Swapping side chains on a nanobody against a viral tail protein

The starting design is a 125-residue nanobody that lays its CDR3 loop along a strand and the neighbouring loops of its target, a tail protein from a viral metagenome. The structures and outcomes described here all come from computation, and none has been measured.

Target: MRDECMPSDEQSASAAILAADGWFHGITVITDGANAVTVDIYDNASAASGTKLIPTATITTSATDRIQTINPPKRIRVKNGIYASITCAGTVGYMVYHET

Starting nanobody: QVQLVESGGGLVQAGGSLRLACIASGRTSDIYLMAWFRQAPGKEREFVAAILWNSDTAYYGESVKGRFTISRDNAKNTVYLQMNRLKPEDTAVYFCAAGPDGINGLKRSRYFDFWGQGTQVTVSS

Predicted starting complex, target first:
């Protein structure tokens, strides 16, 4: 079996990404250039709770440095799903990379 | 449900300090972040500060950066707002708010699910 991953749709709010078992590969965040973004990712099908897949991450930003990707060293198995929780005073977009 | 109760408001001279507290009760496991908003008479509700319930990550409105500090004490289910160098324009009713998830666009009060009754802060010149 090949190790392939799929991007989520582009998201602008906290969202359920996967409602099944699978793997988390990473997240790419595009900021507004002015406001920091906090990211939590959960092994959960529907809510910002339970086992976190990464430490709570704060993504700093500037007008010229607006994109960041967070990848674990290896894909992370999830049993319930993937829920992404995004906090920002301004606006932000993101995509999550996952595998089923 | 979650209930939020504010305290610590009052009258203070310009340049002074106040510390507000917001105590959460009920289903506090539903809280992911907490925030303070304020509303002066005839004005729209304005974002003041927010903090993630399980980290020290905090956000501030531009008019209060450097003067106000938000903090949490999870053992007491409490969030604090330390307000220093108060100005007459800080006069408002201050509301505690909470949500079960991260919010993109924290300045928008409509995204918060739970609200306190408010506490009056009056800063005299």
């Amino acid at each position: 079996m090949r190790d392939e991953c799929m991007p989520s749709d582009e998201q602008s709010a906290s969202a359920a990404i996967l409602a099944a078992d699978g793997w988390f590969h990473g997240i790419t965040v595009i900021t507004d250039g002015a406001n920091a973004v906090t990211v939590d990712i959960y092994d959960n099908a529907s809510a910002a709770s339970g086992t976190k897949l990464i430490p709570t991450a704060t993504i700093t930003t500037s007008a010229t440095d607006r994109i960041q990707t967070i990848n674990p060293p290896k894909r992370i198995r999830v049993k319930n799903g993937i829920y992404a929780s995004i906090t920002c005073a301004g606006t932000v977009g993101y995509m999550v990379y996952h595998e089923t | 449900q979650v209930q939020l109760v504010e305290s610590g408001g009052g009258l203070v001279q310009a340049g002074g300090s106040l510390r507000l507290a917001c105590i959460a009760s009920g289903r506090t496991s539903d809280i992911y972040l907490m925030a303070w908003f304020r509303q002066a008479p005839g004005k729209e509700r304005e974002f003041v500060a927010a903090i993630l319930w399980n980290s020290d990550t905090a956000y501030y409105g531009e008019s209060v950066k450097g003067r106000f500090t938000i903090s949490r004490d999870n053992a007491k289910n409490t969030v604090y707002l330390q307000m220093n160098r108060l100005k007459p324009e800080d006069t408002a009713v201050y509301f505690c708010a909470a949500g079960p998830d991260g919010i993109n666009g924290l300045k928008r009060s409509r995204y918060f699910d739970f609200w306190g009754q408010g506490t009056q802060v009056t800063v005299s010149s």

Numbering is sequential along each chain, and target residues are marked as such. In CDR3, Asp101 and Gly102 bond to target Ser14 and Ser85, while Ile103, Gly105 and Leu106 pair backbone to backbone with the stretch from target Ile86 to Gly90. Tyr32 in CDR1 sits against target Asp40 and Tyr42, and Leu52, Thr57 and Tyr59 in CDR2 gather around target Thr38. Each round alters the reference, the best design so far.

Round 1. What happens with histidine in place of Tyr32, glutamate in place of Ile103 and tyrosine in place of Asn104?

Result: The variant is a far poorer predicted binder, with no reliable placement on the target. Tyr32 had hydrogen-bonded to target Asp40 and Ser85, Ile103 had paired with the strand, and Asn104 had bonded to the backbone of target Ser12 and Val92. No one swap can be blamed.

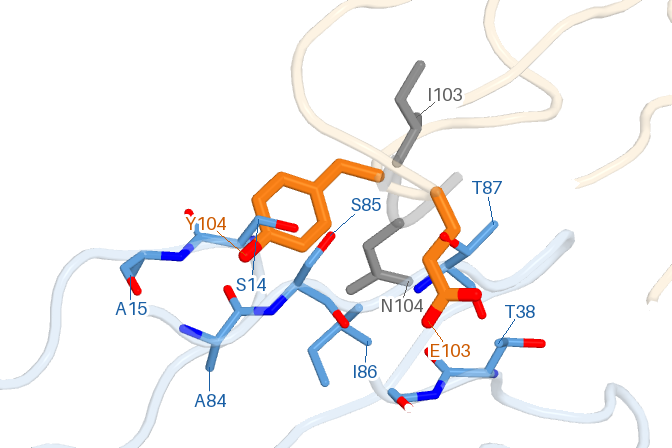
Tyr104 and Glu103, overlaid on the earlier pose near target Ser85 to Thr87, with old side chains gray, new ones orange and target residues blue. In every panel, a dashed line is a polar contact in that particular model; the text counts only contacts that most of the models share.

Round 2. How does the design fare with serine in place of Tyr32, methionine in place of Asn104 and threonine in place of Leu106?

Result: These swaps are expected to reduce affinity sharply, and the pose becomes uncertain. Serine lacks tyrosine's ring, methionine lacks asparagine's polar amide, and threonine offers less than leucine for packing on target Thr87 to Ala89. Any of these could matter.

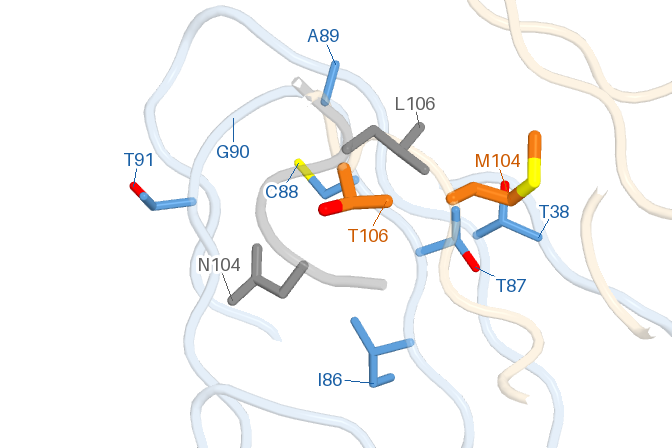
Met104 and Thr106, overlaid near target Ile86 to Thr91.

Round 3. What does tyrosine in place of Leu106 do alone?

Result: It is predicted to be very harmful, leaving no dependable pose. Leucine packs on target Thr87, Cys88 and Ala89 while its backbone bonds to that cysteine. A long, rigid ring may not fit with the backbone held so close.

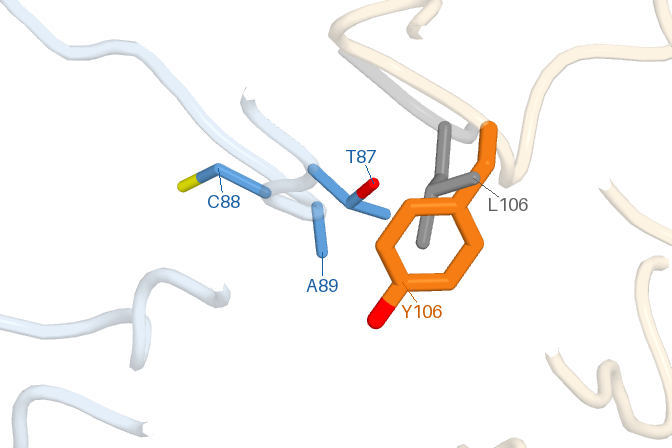
Tyr106 beside target Thr87, Cys88 and Ala89.

Round 4. What is the effect of proline in place of Gly102?

Result: The swap is predicted to destabilize the complex greatly, and no clear binding mode emerges. Glycine's backbone bonds to target Ser14 and Ser85. Proline has no backbone NH to donate and restricts the loop's shape, either of which could undo that arrangement.

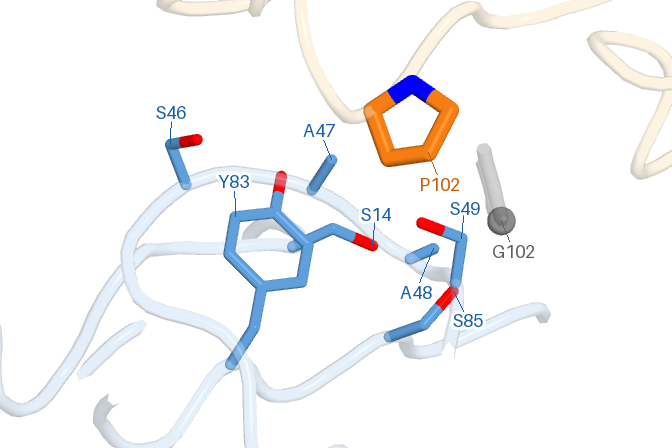
Pro102, overlaid near target Ser14, Tyr83 and Ser85.

Round 5. How about glutamate in place of Ile103, by itself?

Result: This is a much poorer predicted binder, without a settled pose. Ile103 bonds to target Ile86 and Cys88 through its backbone, which glutamate also has, so the contacts do not explain the loss. Isoleucine's preference for an extended backbone may support the pairing, or a charge may be unwelcome here.

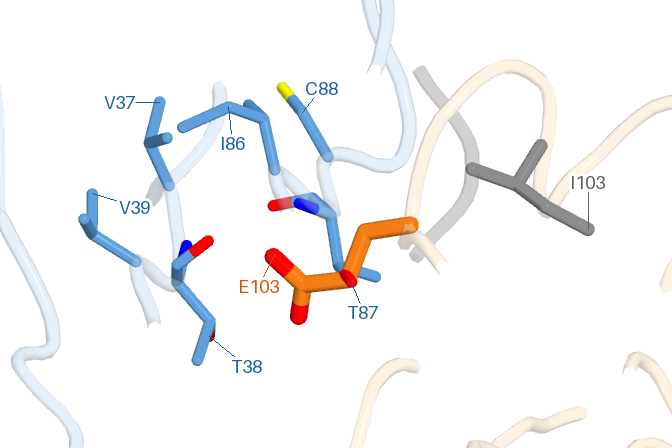
Glu103, overlaid near target Thr38 and Ile86 to Cys88.

Round 6. What follows from threonine in place of Asp101?

Result: The swap is expected to enhance affinity greatly, and the variant becomes the reference. Aspartate hydrogen-bonded to target Ser14, Tyr83 and Ser85. Threonine keeps the bond and packing with target Tyr83 and now packs on target Ser14, although the serine bonds go, as does the bond from Tyr59 to the backbone of target Thr87. A neutral side chain probably costs less to shield from water than a carboxylate.

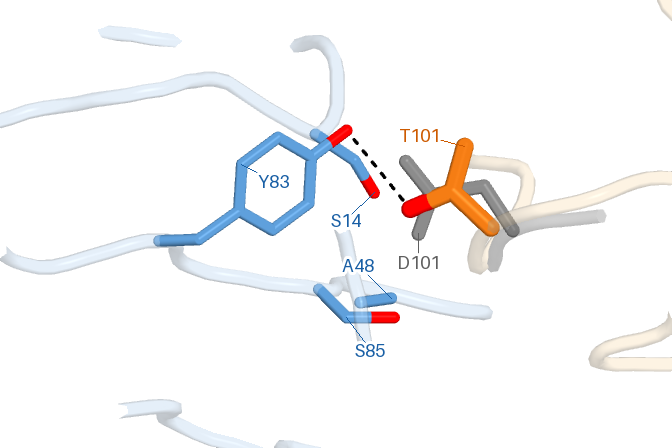
Thr101 replacing aspartate beside target Ser14, Tyr83 and Ser85.

Round 7. What comes of glutamate in place of Pro100, threonine in place of Asn104 and arginine in place of Lys107?

Result: Together they are predicted to be helpful, and all are carried forward. Glu100, like proline, only grazes target Ala48. Thr104 keeps the bond to the backbone of target Ser12, gives up those to target Val92 and Ile86, and packs on both instead. Arg107 packs on target Ala89 and bonds to its backbone, where lysine hardly reached. Thr101 also bonds to both target serines, and Tyr59 recovers its lost bond. The credit cannot be divided.

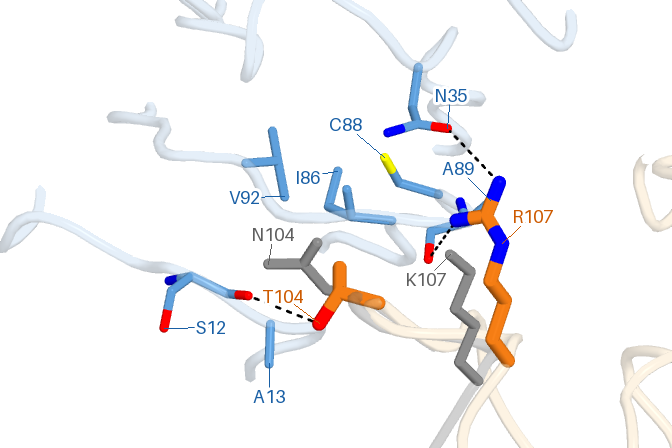
Thr104 and Arg107 with target Ser12, Ile86, Ala89 and Val92.

Round 8. What happens with lysine in place of Leu52, arginine in place of Tyr59 and arginine in place of Leu106?

Result: A large drop in affinity is predicted, and the nanobody finds no definite position. Leu52 made only glancing contact, but Tyr59 bonded to target Thr38, and both it and Leu106 packed on target Thr87. Long cationic side chains may suit this uncharged patch poorly.

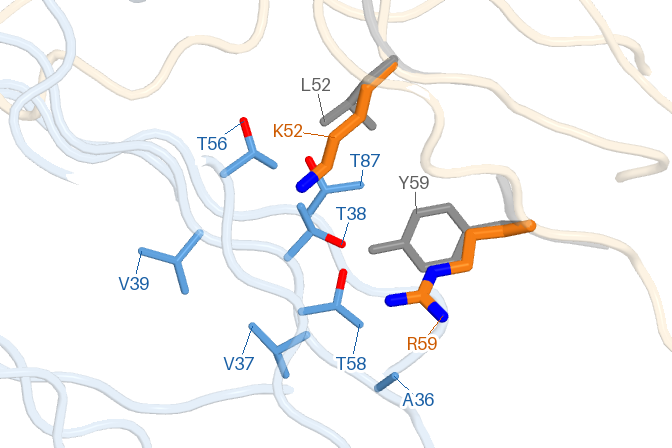
Arg59 and Lys52, overlaid near target Thr38, Thr56 and Thr87.

Round 9. How does the reference take isoleucine in place of Glu100, asparagine in place of Gly105 and glutamate in place of Leu106?

Result: The combination is predicted to be very harmful, with no trustworthy pose. Glu100 had little contact to lose. Gly105 bonds to the backbone of target Cys88 and Gly90, where a side chain might crowd the turn, and glutamate puts charge where leucine packed. Neither explanation is tested separately.

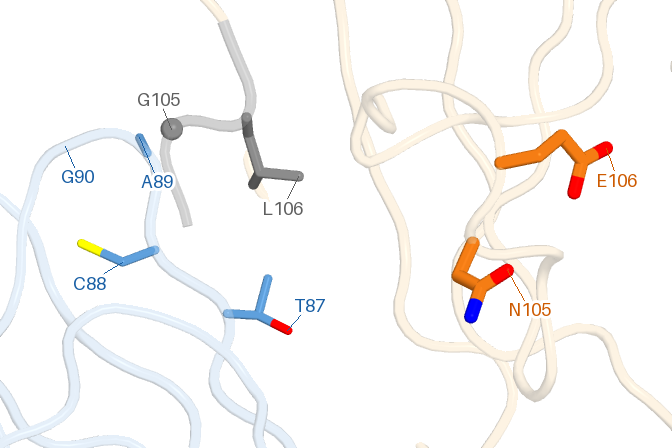
Asn105 and Glu106, overlaid near target Thr87 to Gly90.

Round 10. What about arginine in place of Tyr59, asparagine in place of Leu106 and asparagine in place of Arg107?

Result: These are predicted to destabilize the complex severely, leaving its arrangement unresolved. The old side chains all packed on target Thr87 to Ala89, so the loss may reflect stripping that stretch of its cover.

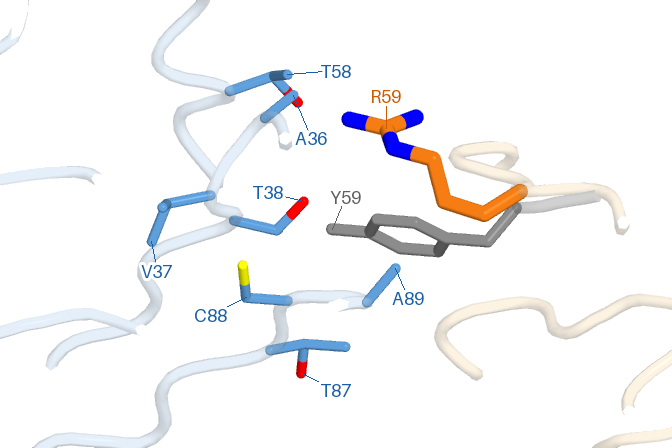
Arg59, overlaid near target Thr38 and Thr87.

Round 11. What is the outcome of serine in place of Tyr32, phenylalanine in place of Leu52 and aspartate in place of Glu100?

Result: The variant is a far poorer predicted binder and cannot be placed with confidence. Leu52 and Glu100 only brushed the target, whereas Tyr32 packed on target Asp40, Tyr42, Ala48 and Ser85. The missing ring is a natural suspect, though the bulkier Phe52 could also interfere.

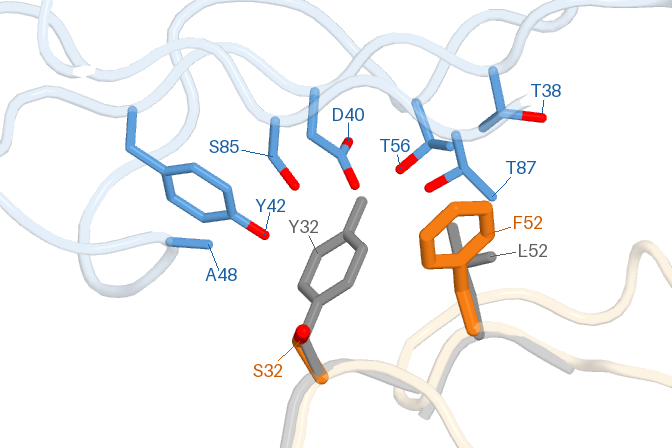
Phe52 and Ser32, overlaid near target Thr38, Asp40 and Tyr42.

Round 12. What does aspartate in place of Tyr32 do alone?

Result: It is expected to reduce affinity drastically, and no firm pose remains. Aspartate cannot reproduce the ring's broad packing, and it brings negative charge toward target Asp40, tyrosine's hydrogen-bond partner. Since the histidine and serine variants also fared badly, albeit with other swaps, tyrosine's size and reach probably matter beyond charge.

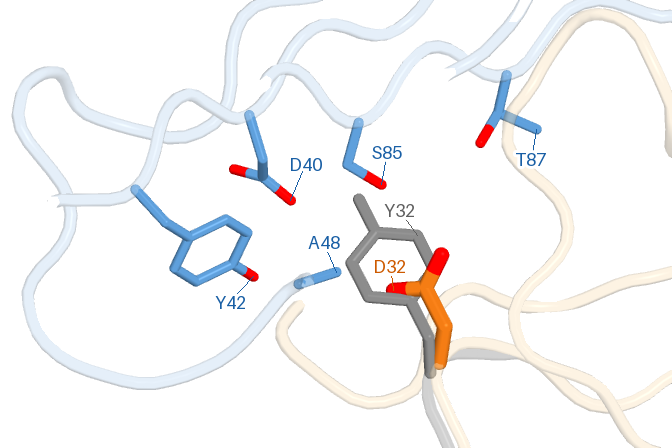
Asp32, overlaid near target Asp40, Tyr42 and Ser85.

Round 13. What follows from threonine in place of Ser55, lysine in place of Thr104 and phenylalanine in place of Leu106?

Result: The set is predicted to be very harmful, and the docking becomes doubtful. Ser55 in CDR2 had no lasting contact. Lysine may be too long for threonine's place against target Ile86 and Val92, and phenylalanine may fit badly at 106, as tyrosine seemed to.

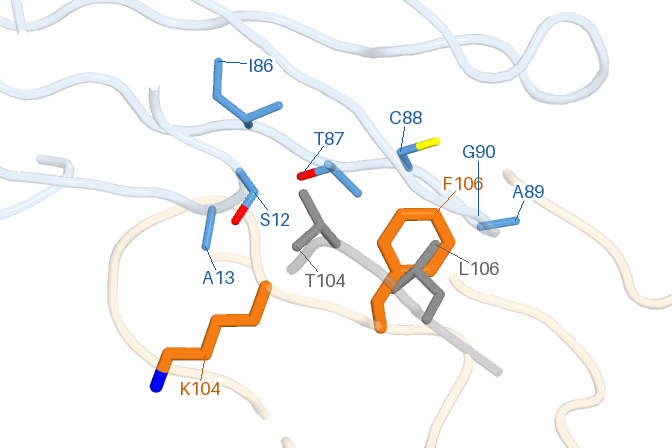
Lys104 and Phe106, overlaid near target Ser12 and Ile86 to Gly90.

Round 14. How does the design fare with aspartate in place of Thr101?

Result: Restoring the original residue is expected to reduce affinity, so threonine stays. Aspartate makes the same hydrogen bonds to target Ser14, Tyr83 and Ser85 but loses the packing on that first serine. New contacts from Ile103 to target Thr87 and from Thr104 to target Cys88 do not compensate. As in round 6, threonine's methyl group and neutrality seem to make the difference.

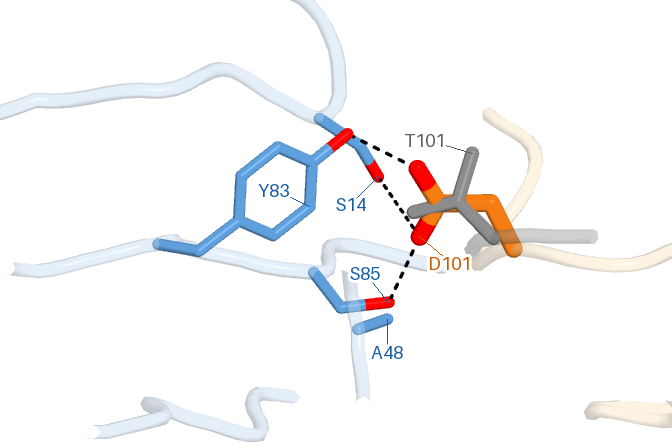
Asp101 replacing threonine beside target Ser14, Tyr83 and Ser85.

Round 15. What is the effect of asparagine in place of Tyr111?

Result: The swap is predicted to stabilize the complex and joins the reference. Neither residue at this CDR3 position stays in touch with the target, but Leu106 gains a backbone bond to target Ala89. The effect is presumably indirect, perhaps through the loop's shape.

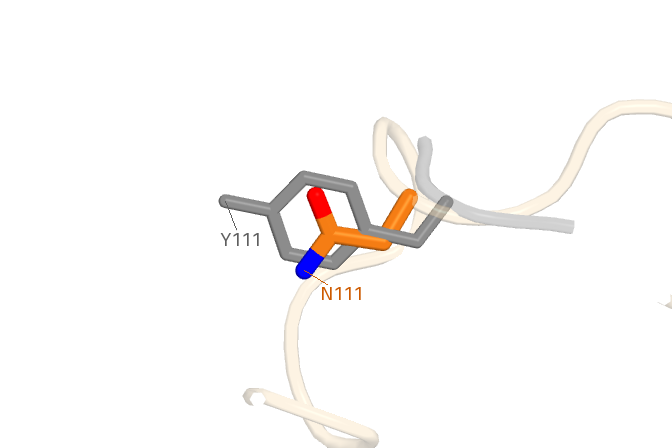
Asn111 replacing tyrosine, with no target residue near enough to draw.

Round 16. What happens with methionine in place of Tyr59?

Result: This is a much poorer predicted binder, lacking a reliable pose. Tyrosine hydrogen-bonds to target Thr38 and packs on target Thr87. Methionine, like the arginine tried earlier, lacks both hydroxyl and ring, so either feature may be needed.

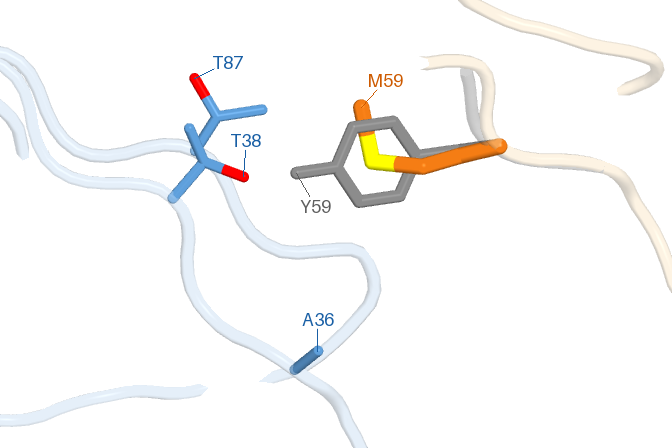
Met59, overlaid near target Ala36, Thr38 and Thr87.

The best design comes from round 15 and carries Glu100, Thr101, Thr104, Arg107 and Asn111. It is a far better predicted binder than the start, with a confidently modelled interface in which Arg107 also bonds to target Asn35.

Final nanobody: QVQLVESGGGLVQAGGSLRLACIASGRTSDIYLMAWFRQAPGKEREFVAAILWNSDTAYYGESVKGRFTISRDNAKNTVYLQMNRLKPEDTAVYFCAAGETGITGLRRSRNFDFWGQGTQVTVSS

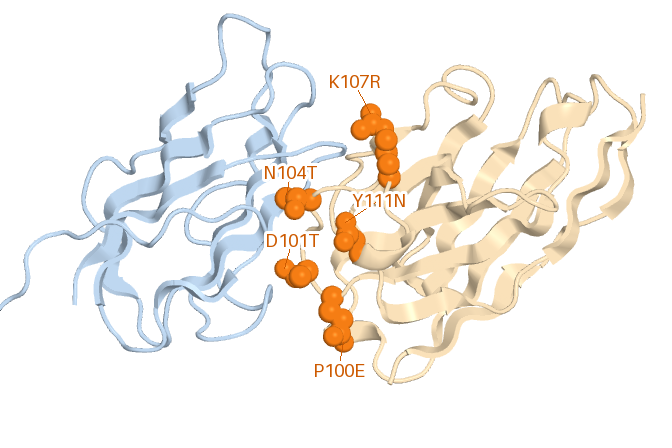
The final complex, with the target pale blue, the nanobody pale orange and side chains that differ from the start as orange spheres.

For this target, the predictions favor a CDR3 that pairs its backbone with target Ile86 to Gly90, keeping Gly102, Ile103, Gly105 and a leucine at 106 that packs along that stretch. They favor tyrosines at 32, against target Asp40 and Tyr42, and at 59, between target Thr38 and Thr87. At 101, neutral threonine is preferred to aspartate among target Ser14, Tyr83 and Ser85. Compact Thr104 and long-reaching Arg107 are supported only as a group with Glu100, and Asn111 appears to help from outside the interface. The swaps to avoid are proline at 102, acidic residues at 32 or 103, methionine at 59 and tyrosine at 106, where every other replacement tried also belonged to a much poorer predicted binder.